# Fitting a helical minibinder to YabP

The surface this binder covers has two parts: a set of strands, where hydrophobic side chains lie among acidic loops and edges, and a helix near the C-terminus. Both belong to YabP, a sporulation protein from Lachnospiraceae.

Target sequence: MQHRFVLEKRSRGQVSGVKDVRSFDEKVILLATEEGQITIKGEGLHVNLLDLEKGEVELSGKVDSVVYGERKGSGRKNESLMKRLFQ

Starting binder, 91 residues: SAKEEIKEILREVNSLLLSFAGAPTVTREEKNELYDYAIAAAEITTKKELDVKKILKFFDEVEKAIEKIKGNEEYLKRFRRLIEKMKKFAN

Computed backbone of the complex, before any changes:
């Protein structure tokens, strides 16, 4: 699965090679990818598509920055939900 | 196959939750909760084995969350149809 990030008009993004979602909200989207963690900051951000089998995310809103980094911090926000339901 | 049909239902639930999270009637806290459930639905599709009874328990939690949110009528109607589809795989 190859990672790509395509951003059109700073308002529509398509991300591939997504391994995991760390968080979504209107100002910050955090994704783990094949090429490291992506921090997407902006205003009015919305996730339009999430497919972890294909590793794809589509987003919309006003994008202010996209920053790659090493994987840091906690795991997924809903890990305890998954543990409670599927352990 | 049954496995692929179950995954398709989960994909529809994921899509429905993302759509509802974008609705103007949801609060920031409700949007975050809907996103958490959408992520969980997407994660379930990646599992080696799909436990229908556990998926239905997850759907019960999702239904309760949707019921609390203003403007839920069409979303709740659509979600309940997906619950009924999933129930066909129980046993």

The binder's first helix meets the strands, its third meets the target's helix, and its second touches both. All structures and binding outcomes here come from computation, not experiment. Each mutant is built on and compared with the baseline, the best design so far. Residues belong to the binder unless attributed to the target.

## Helix 2 and its neighbours

Leu18Met + Ile39Lys is predicted to be damaging. Met18 keeps the backbone hydrogen bond to target His46. Lys39 gains a salt bridge with target Asp20, but replaces an isoleucine that packed against target Val21, Phe24 and Leu50. A charge may sit poorly in that greasy patch, though the methionine could share the blame.

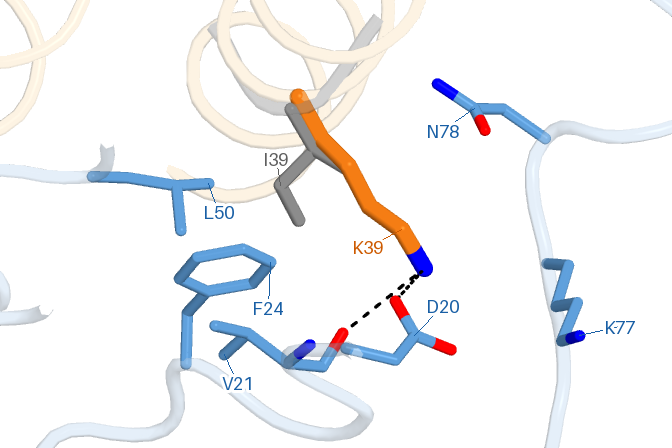
Ile39Lys beside target Asp20, Val21, Phe24 and Leu50, with the old side chain gray, the new one orange and target residues blue. In every panel, a dashed line is a polar contact in that particular model; a bond that most other predictions lack is treated as absent in the text.

For Lys31Tyr + Asp36Asn, the prediction is a damaging change. Lys31 rested against target Glu26, and the backbone of Asp36 hydrogen-bonded to target Asn78. Both replacements only graze the surface, so the pair seems to give up contacts for little return.

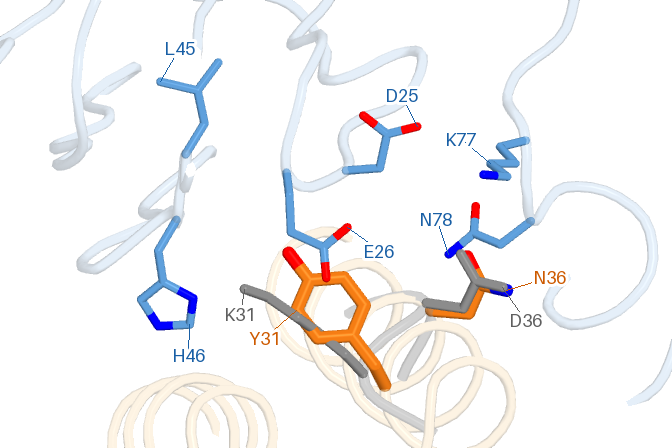
Lys31Tyr and Asp36Asn with target Glu26, His46 and Asn78.

Lys31Ile + Ala40Tyr + Glu43Gln is predicted to be tolerated, with no clear gain. Tyr40 reaches target Met82 and Phe86, while Gln43 trades a salt bridge with target Arg76 for hydrogen bonds to that residue and target Asp20. Ile31 loses hold of the target, and packing by Ile39 and Ile44 thins, perhaps cancelling the gains.

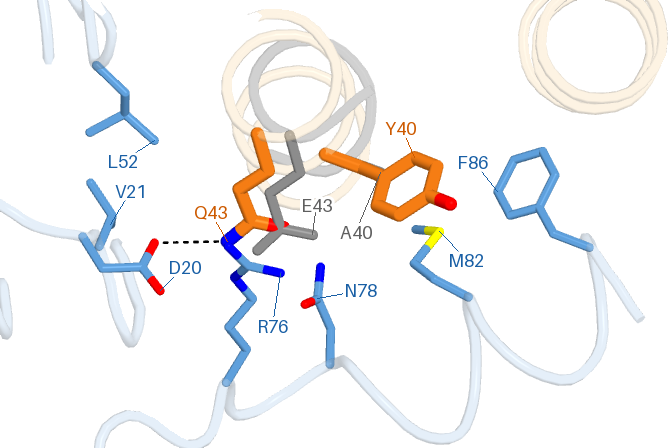
Glu43Gln and Ala40Tyr with target Asp20, Arg76, Met82 and Phe86.

Lys7Asn + Tyr35Leu + Asp36Gln comes out as severely damaging in the prediction. No reliable bound structure emerges, so only the old contacts offer clues. Lys7 formed a salt bridge with target Glu53, and Tyr35 lay against target Phe24, His46 and Val47, hydrogen-bonding to the last two. Either loss could matter.

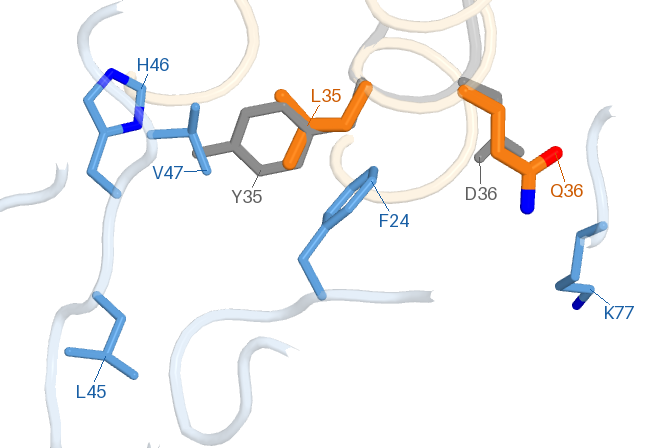
Tyr35Leu and Asp36Gln near target Phe24, His46, Val47 and Lys77.

With Lys31Tyr + Tyr35Ile + Ala42Met, the predicted effect is very damaging, and the binder's placement is uncertain. Isoleucine lacks the flat ring of Tyr35, while methionine may crowd the spot where little Ala42 fits against target Leu50 and Leu52.

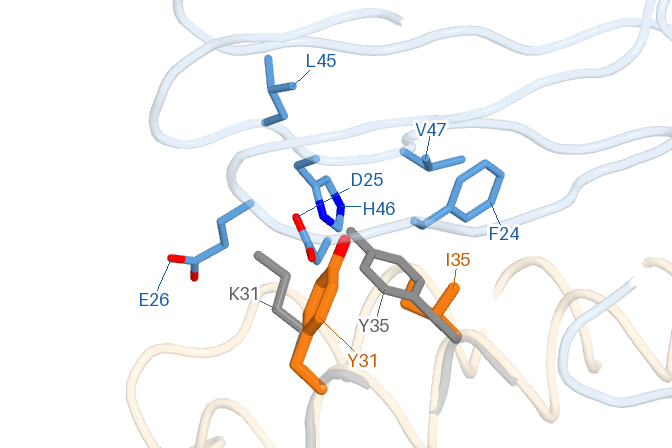
Tyr35Ile and Lys31Tyr, laid onto the baseline's pose, near target Phe24, Glu26 and His46.

Asn14Asp + Tyr35Gly + Asp36Ser is also predicted to be severely damaging, and yields no trustworthy complex. Glycine removes the side chain at 35 altogether and tends to destabilize helices, while Asp14 adds a charge near target Leu50. These failures all remove Tyr35, which makes it a suspect, although none changes it alone.

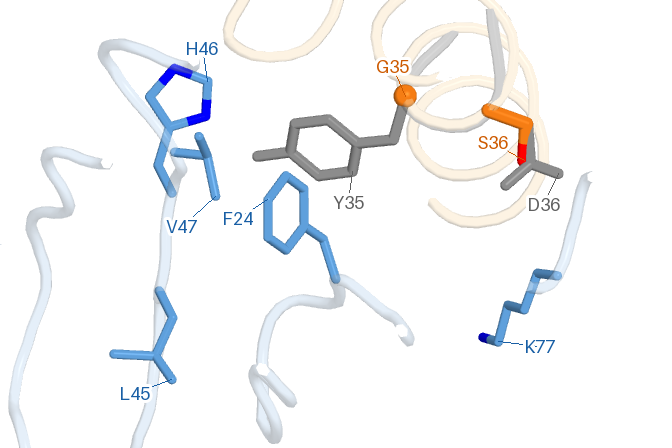
Tyr35Gly and Asp36Ser, laid onto the baseline's pose, near target Phe24, His46 and Lys77.

## The charged rim

Asp36Leu + Glu43Arg + Glu61Gln is predicted to be tolerated, leaving binding about level. Glu43 sat close to the like charge of target Asp20, and Arg43 turns that into a salt bridge. Leu36 leans on target Leu81. Against this, the bridges to target Arg76 and Arg84 disappear, and Lys54 and Ile55 let go of target Phe86.

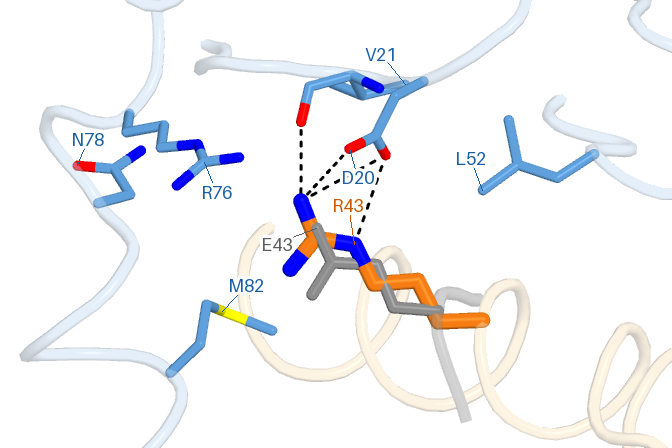
Glu43Arg among target Asp20, Val21, Arg76 and Met82.

The combination Arg11Lys + Lys31Arg + Glu43Lys is predicted to be advantageous and becomes the baseline. Lys11 pairs with both Asp51 and Glu53 of the target, where arginine reached only Glu53. Arg31 forms a salt bridge with target Glu26. Lys43 bridges to target Asp20, hydrogen-bonds to target Asn78 and, unlike Arg43, keeps the packing on target Met82. Better pairing with the acidic rim probably explains the gain, but no single mutation can claim it.

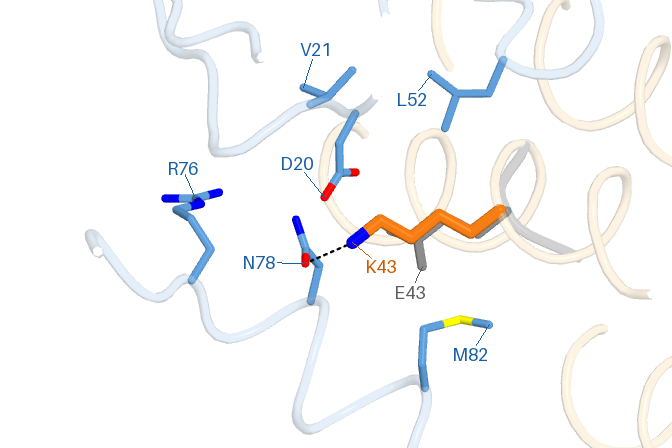
Glu43Lys with target Asp20, Arg76, Asn78 and Met82.

## Around the target's His46 and Phe86

Ala21Ile + Lys47His makes little predicted difference: the pair is tolerated. Ile21 reaches target His46, which alanine hardly met, but Tyr35 stops packing there. In the loop after helix 2, His47 loses the lysine's contact with target Phe86. The result looks like an even trade.

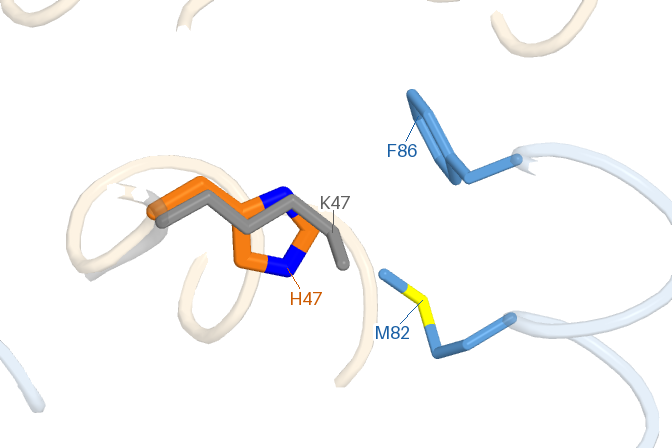
Lys47His beside target Met82 and Phe86.

Tyr35Phe + Phe58Leu is predicted to be tolerated, neither better nor worse. Phe35 cannot hydrogen-bond to target His46, yet its ring still covers that residue and target Phe24, suggesting that the ring matters more than the hydroxyl. On helix 3, the smaller Leu58 keeps target Leu85 but loses target Phe86.

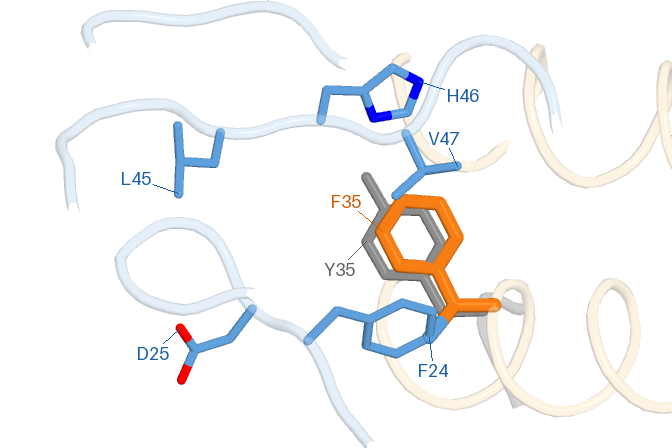
Tyr35Phe against target Phe24, His46 and Val47.

Ala21Asp + Tyr35Leu + Tyr37Gln is damaging, according to the prediction. Asp21 picks up a hydrogen bond to target His46, but Leu35 touches only target Phe24, and Gln37 abandons target Leu81. One new polar contact apparently cannot make up for removing both aromatic rings.

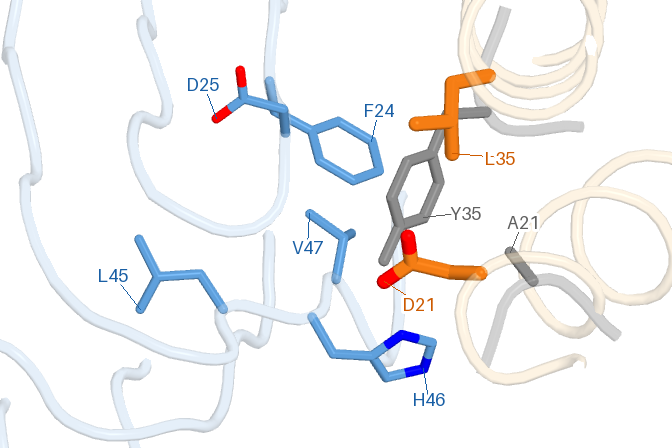
Tyr35Leu and Ala21Asp around target Phe24 and His46.

Lys7Glu + Lys47Gln is predicted to be damaging. On helix 1, Glu7 faces target Glu53 with a like charge where lysine made a salt bridge. Gln47 also loses target Phe86, but His47 did so in a tolerated mutant, making the charge reversal the likelier cause.

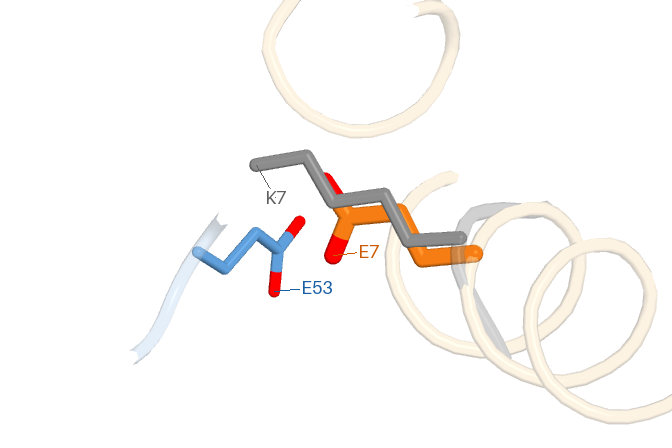
Lys7Glu next to target Glu53.

Lys54Arg + Glu61Gln leaves predicted binding essentially unchanged, so it is tolerated. Arg54 stays against target Phe86 and adds a hydrogen bond to its backbone, while Gln61 gives up the salt bridge with target Arg84. That bridge appears dispensable, or at least easy to offset.

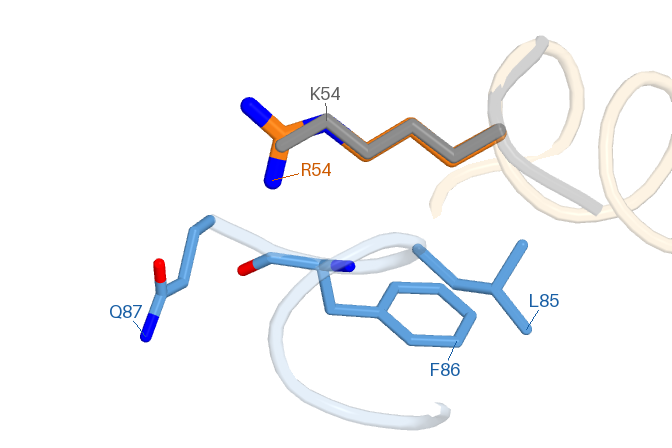
Lys54Arg beside target Leu85, Phe86 and Gln87.

## Across the strands and the target's helix

Asn14Gln + Arg31Gly is predicted to be highly damaging. Gln14 gains a hydrogen bond to the backbone of target Leu50, but Gly31 forfeits the salt bridge with target Glu26. Since Ile31 also lost contact in a tolerated mutant, the missing bridge may not be the whole story. Glycine could be loosening helix 2, or Gln14 may fit poorly.

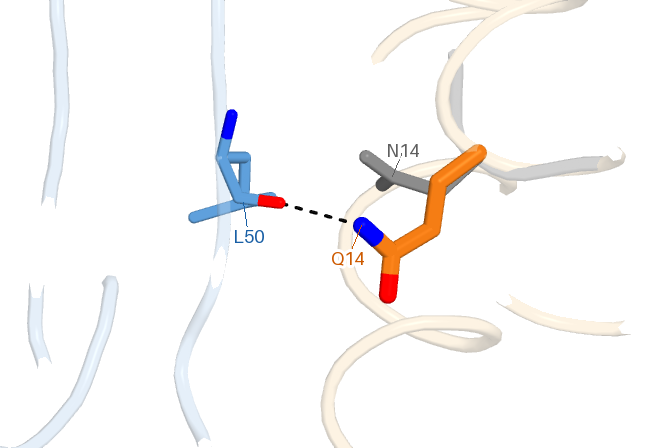
Asn14Gln beside target Leu50.

The prediction for Tyr35Phe + Asp36Leu + Glu61Lys is that it is tolerated, without improvement. Phe35 settles against target Val21, Phe24 and Val47, and Leu36, like the aspartate, only brushes the target. Lys61 swaps the salt bridge for hydrogen bonds to the backbone of target Arg84 and Leu85, so this position seems flexible about charge.

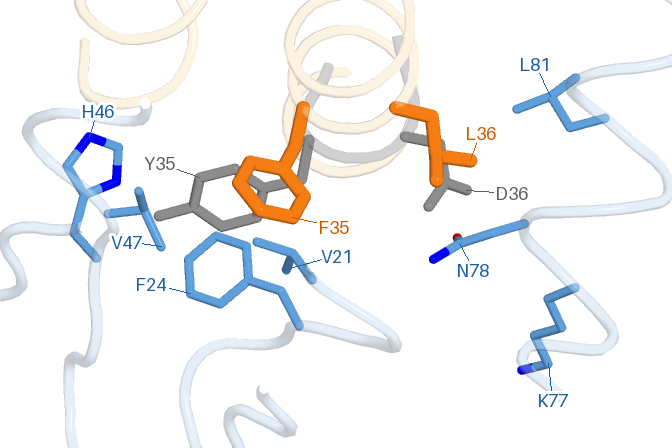
Tyr35Phe and Asp36Leu with target Val21, Phe24, Val47 and Leu81.

Asn14Val + Ala40Val is predicted to be advantageous, and both valines are carried forward. The old side chains scarcely reached the target. Now Val14 packs against target Leu50, and Val40 against target Asn78, Leu81 and Met82. Compact hydrophobic groups plausibly fill small gaps on both halves of the site, though their separate shares are unknown.

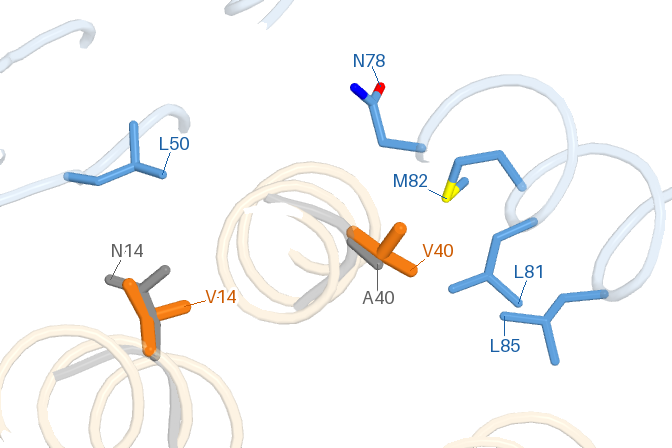
Ala40Val and Asn14Val with target Leu50, Asn78, Leu81 and Met82.

For Lys11Tyr + Tyr35Phe, the computed verdict is damaging. Tyr11 still touches target Asp51 and hydrogen-bonds to target Glu53, but cannot form the lysine's salt bridges. Phe35 keeps its ring on target Phe24 and His46. Because it appeared in tolerated mutants earlier, the lost charge at 11 is the stronger suspect.

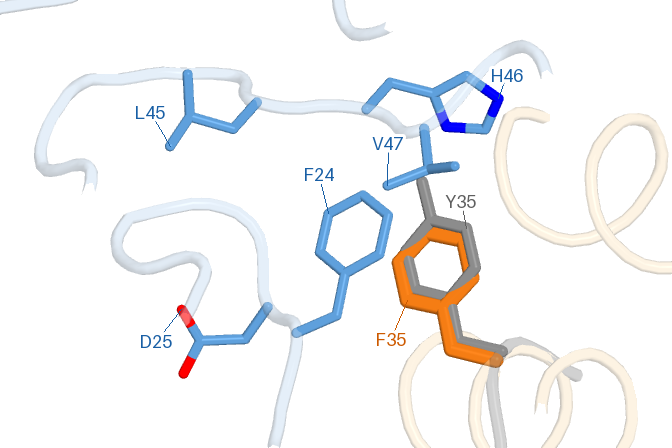
Tyr35Phe near target Phe24, Asp25 and His46.

Ile39Val + Ala42Gln + Glu61Gln is predicted to be severely damaging. Val39 keeps the isoleucine's partners, and Gln61 has been in tolerated mutants before. Gln42, however, pushes a longer, polar side chain against target Leu50, Asp51 and Leu52, and Lys11 loses its bridge to target Asp51. Crowding at 42 would fit both this result and the methionine mutant.

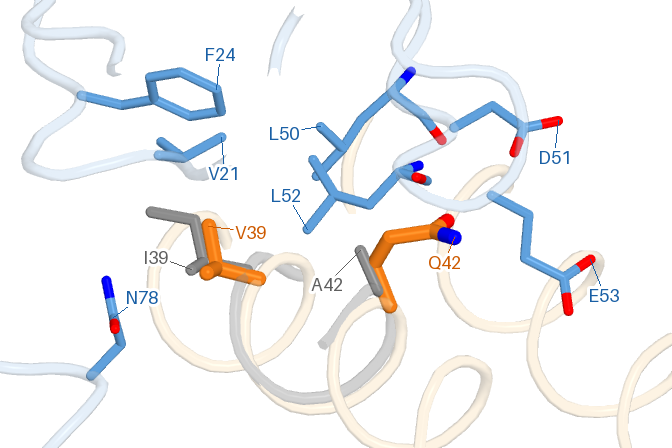
Ile39Val and Ala42Gln with target Val21, Phe24, Leu50, Asp51 and Leu52.

Glu4Arg + Ile44Val + Phe58Leu is predicted to be advantageous and gives a new baseline. Val44 touches target Met82 as well as Phe86, and Leu58 touches target Phe86 as well as Leu85. Val40 also reaches target Phe86. The smaller side chains may let the target's helix nestle closer, although Leu58 brought no gain in its earlier pairing. Position 4 has no lasting target contact before or after, so contacts cannot explain any part it plays.

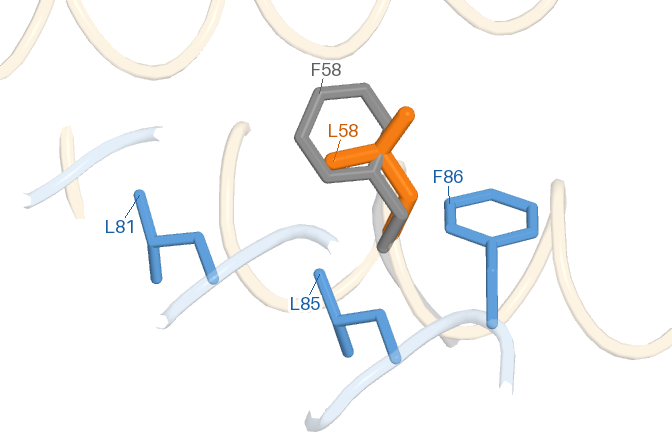
Phe58Leu against target Leu81, Leu85 and Phe86.

## The assembled interface

This last mutant is the best design overall, with a confidently modelled interface and far better predicted binding than the start. It carries Glu4Arg + Arg11Lys + Asn14Val + Lys31Arg + Ala40Val + Glu43Lys + Ile44Val + Phe58Leu.

Final binder: SAKREIKEILKEVVSLLLSFAGAPTVTREERNELYDYAIVAAKVTTKKELDVKKILKLFDEVEKAIEKIKGNEEYLKRFRRLIEKMKKFAN

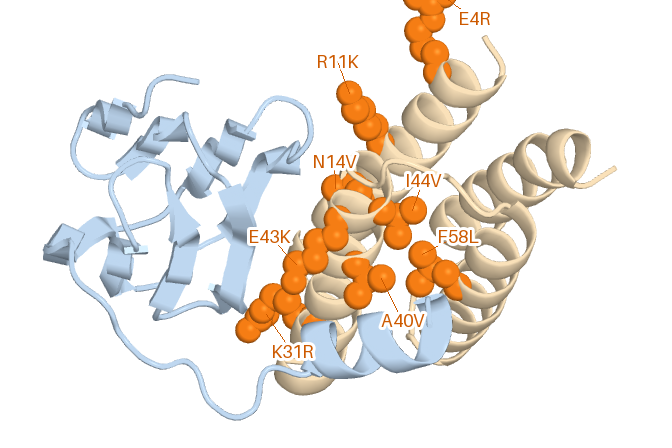
The final complex, with the target pale blue, the binder pale orange and side chains that differ from the start as orange spheres.

## What YabP wants from a binder

On the strands, the predictions favor an aromatic ring at 35, against target Phe24 and His46. Tyrosine is retained, and phenylalanine can stand in. Around it they favor hydrophobic packing: Val14 on target Leu50, Leu18 and Ile39 around target Phe24, and a small Ala42 against target Leu50 and Leu52.

Along the rim, they favor positive charges: Lys7 and Lys11 for target Glu53 and Asp51, Arg31 for target Glu26, and Lys43 for target Asp20. Against the target's helix, they favor the modest hydrophobic side chains of Val40, Val44 and Leu58, which together cover target Leu81, Met82, Leu85 and Phe86, with Tyr37 alongside. Position 61 appears permissive.

The changes to avoid, judging from mutants predicted to be damaging, are a non-aromatic residue at 35, bulk at 42, a charge at 39, glycine in helix 2, and loss of positive charge at 7 or 11. Every mutation was tried in company, so these preferences remain inferences from the predictions.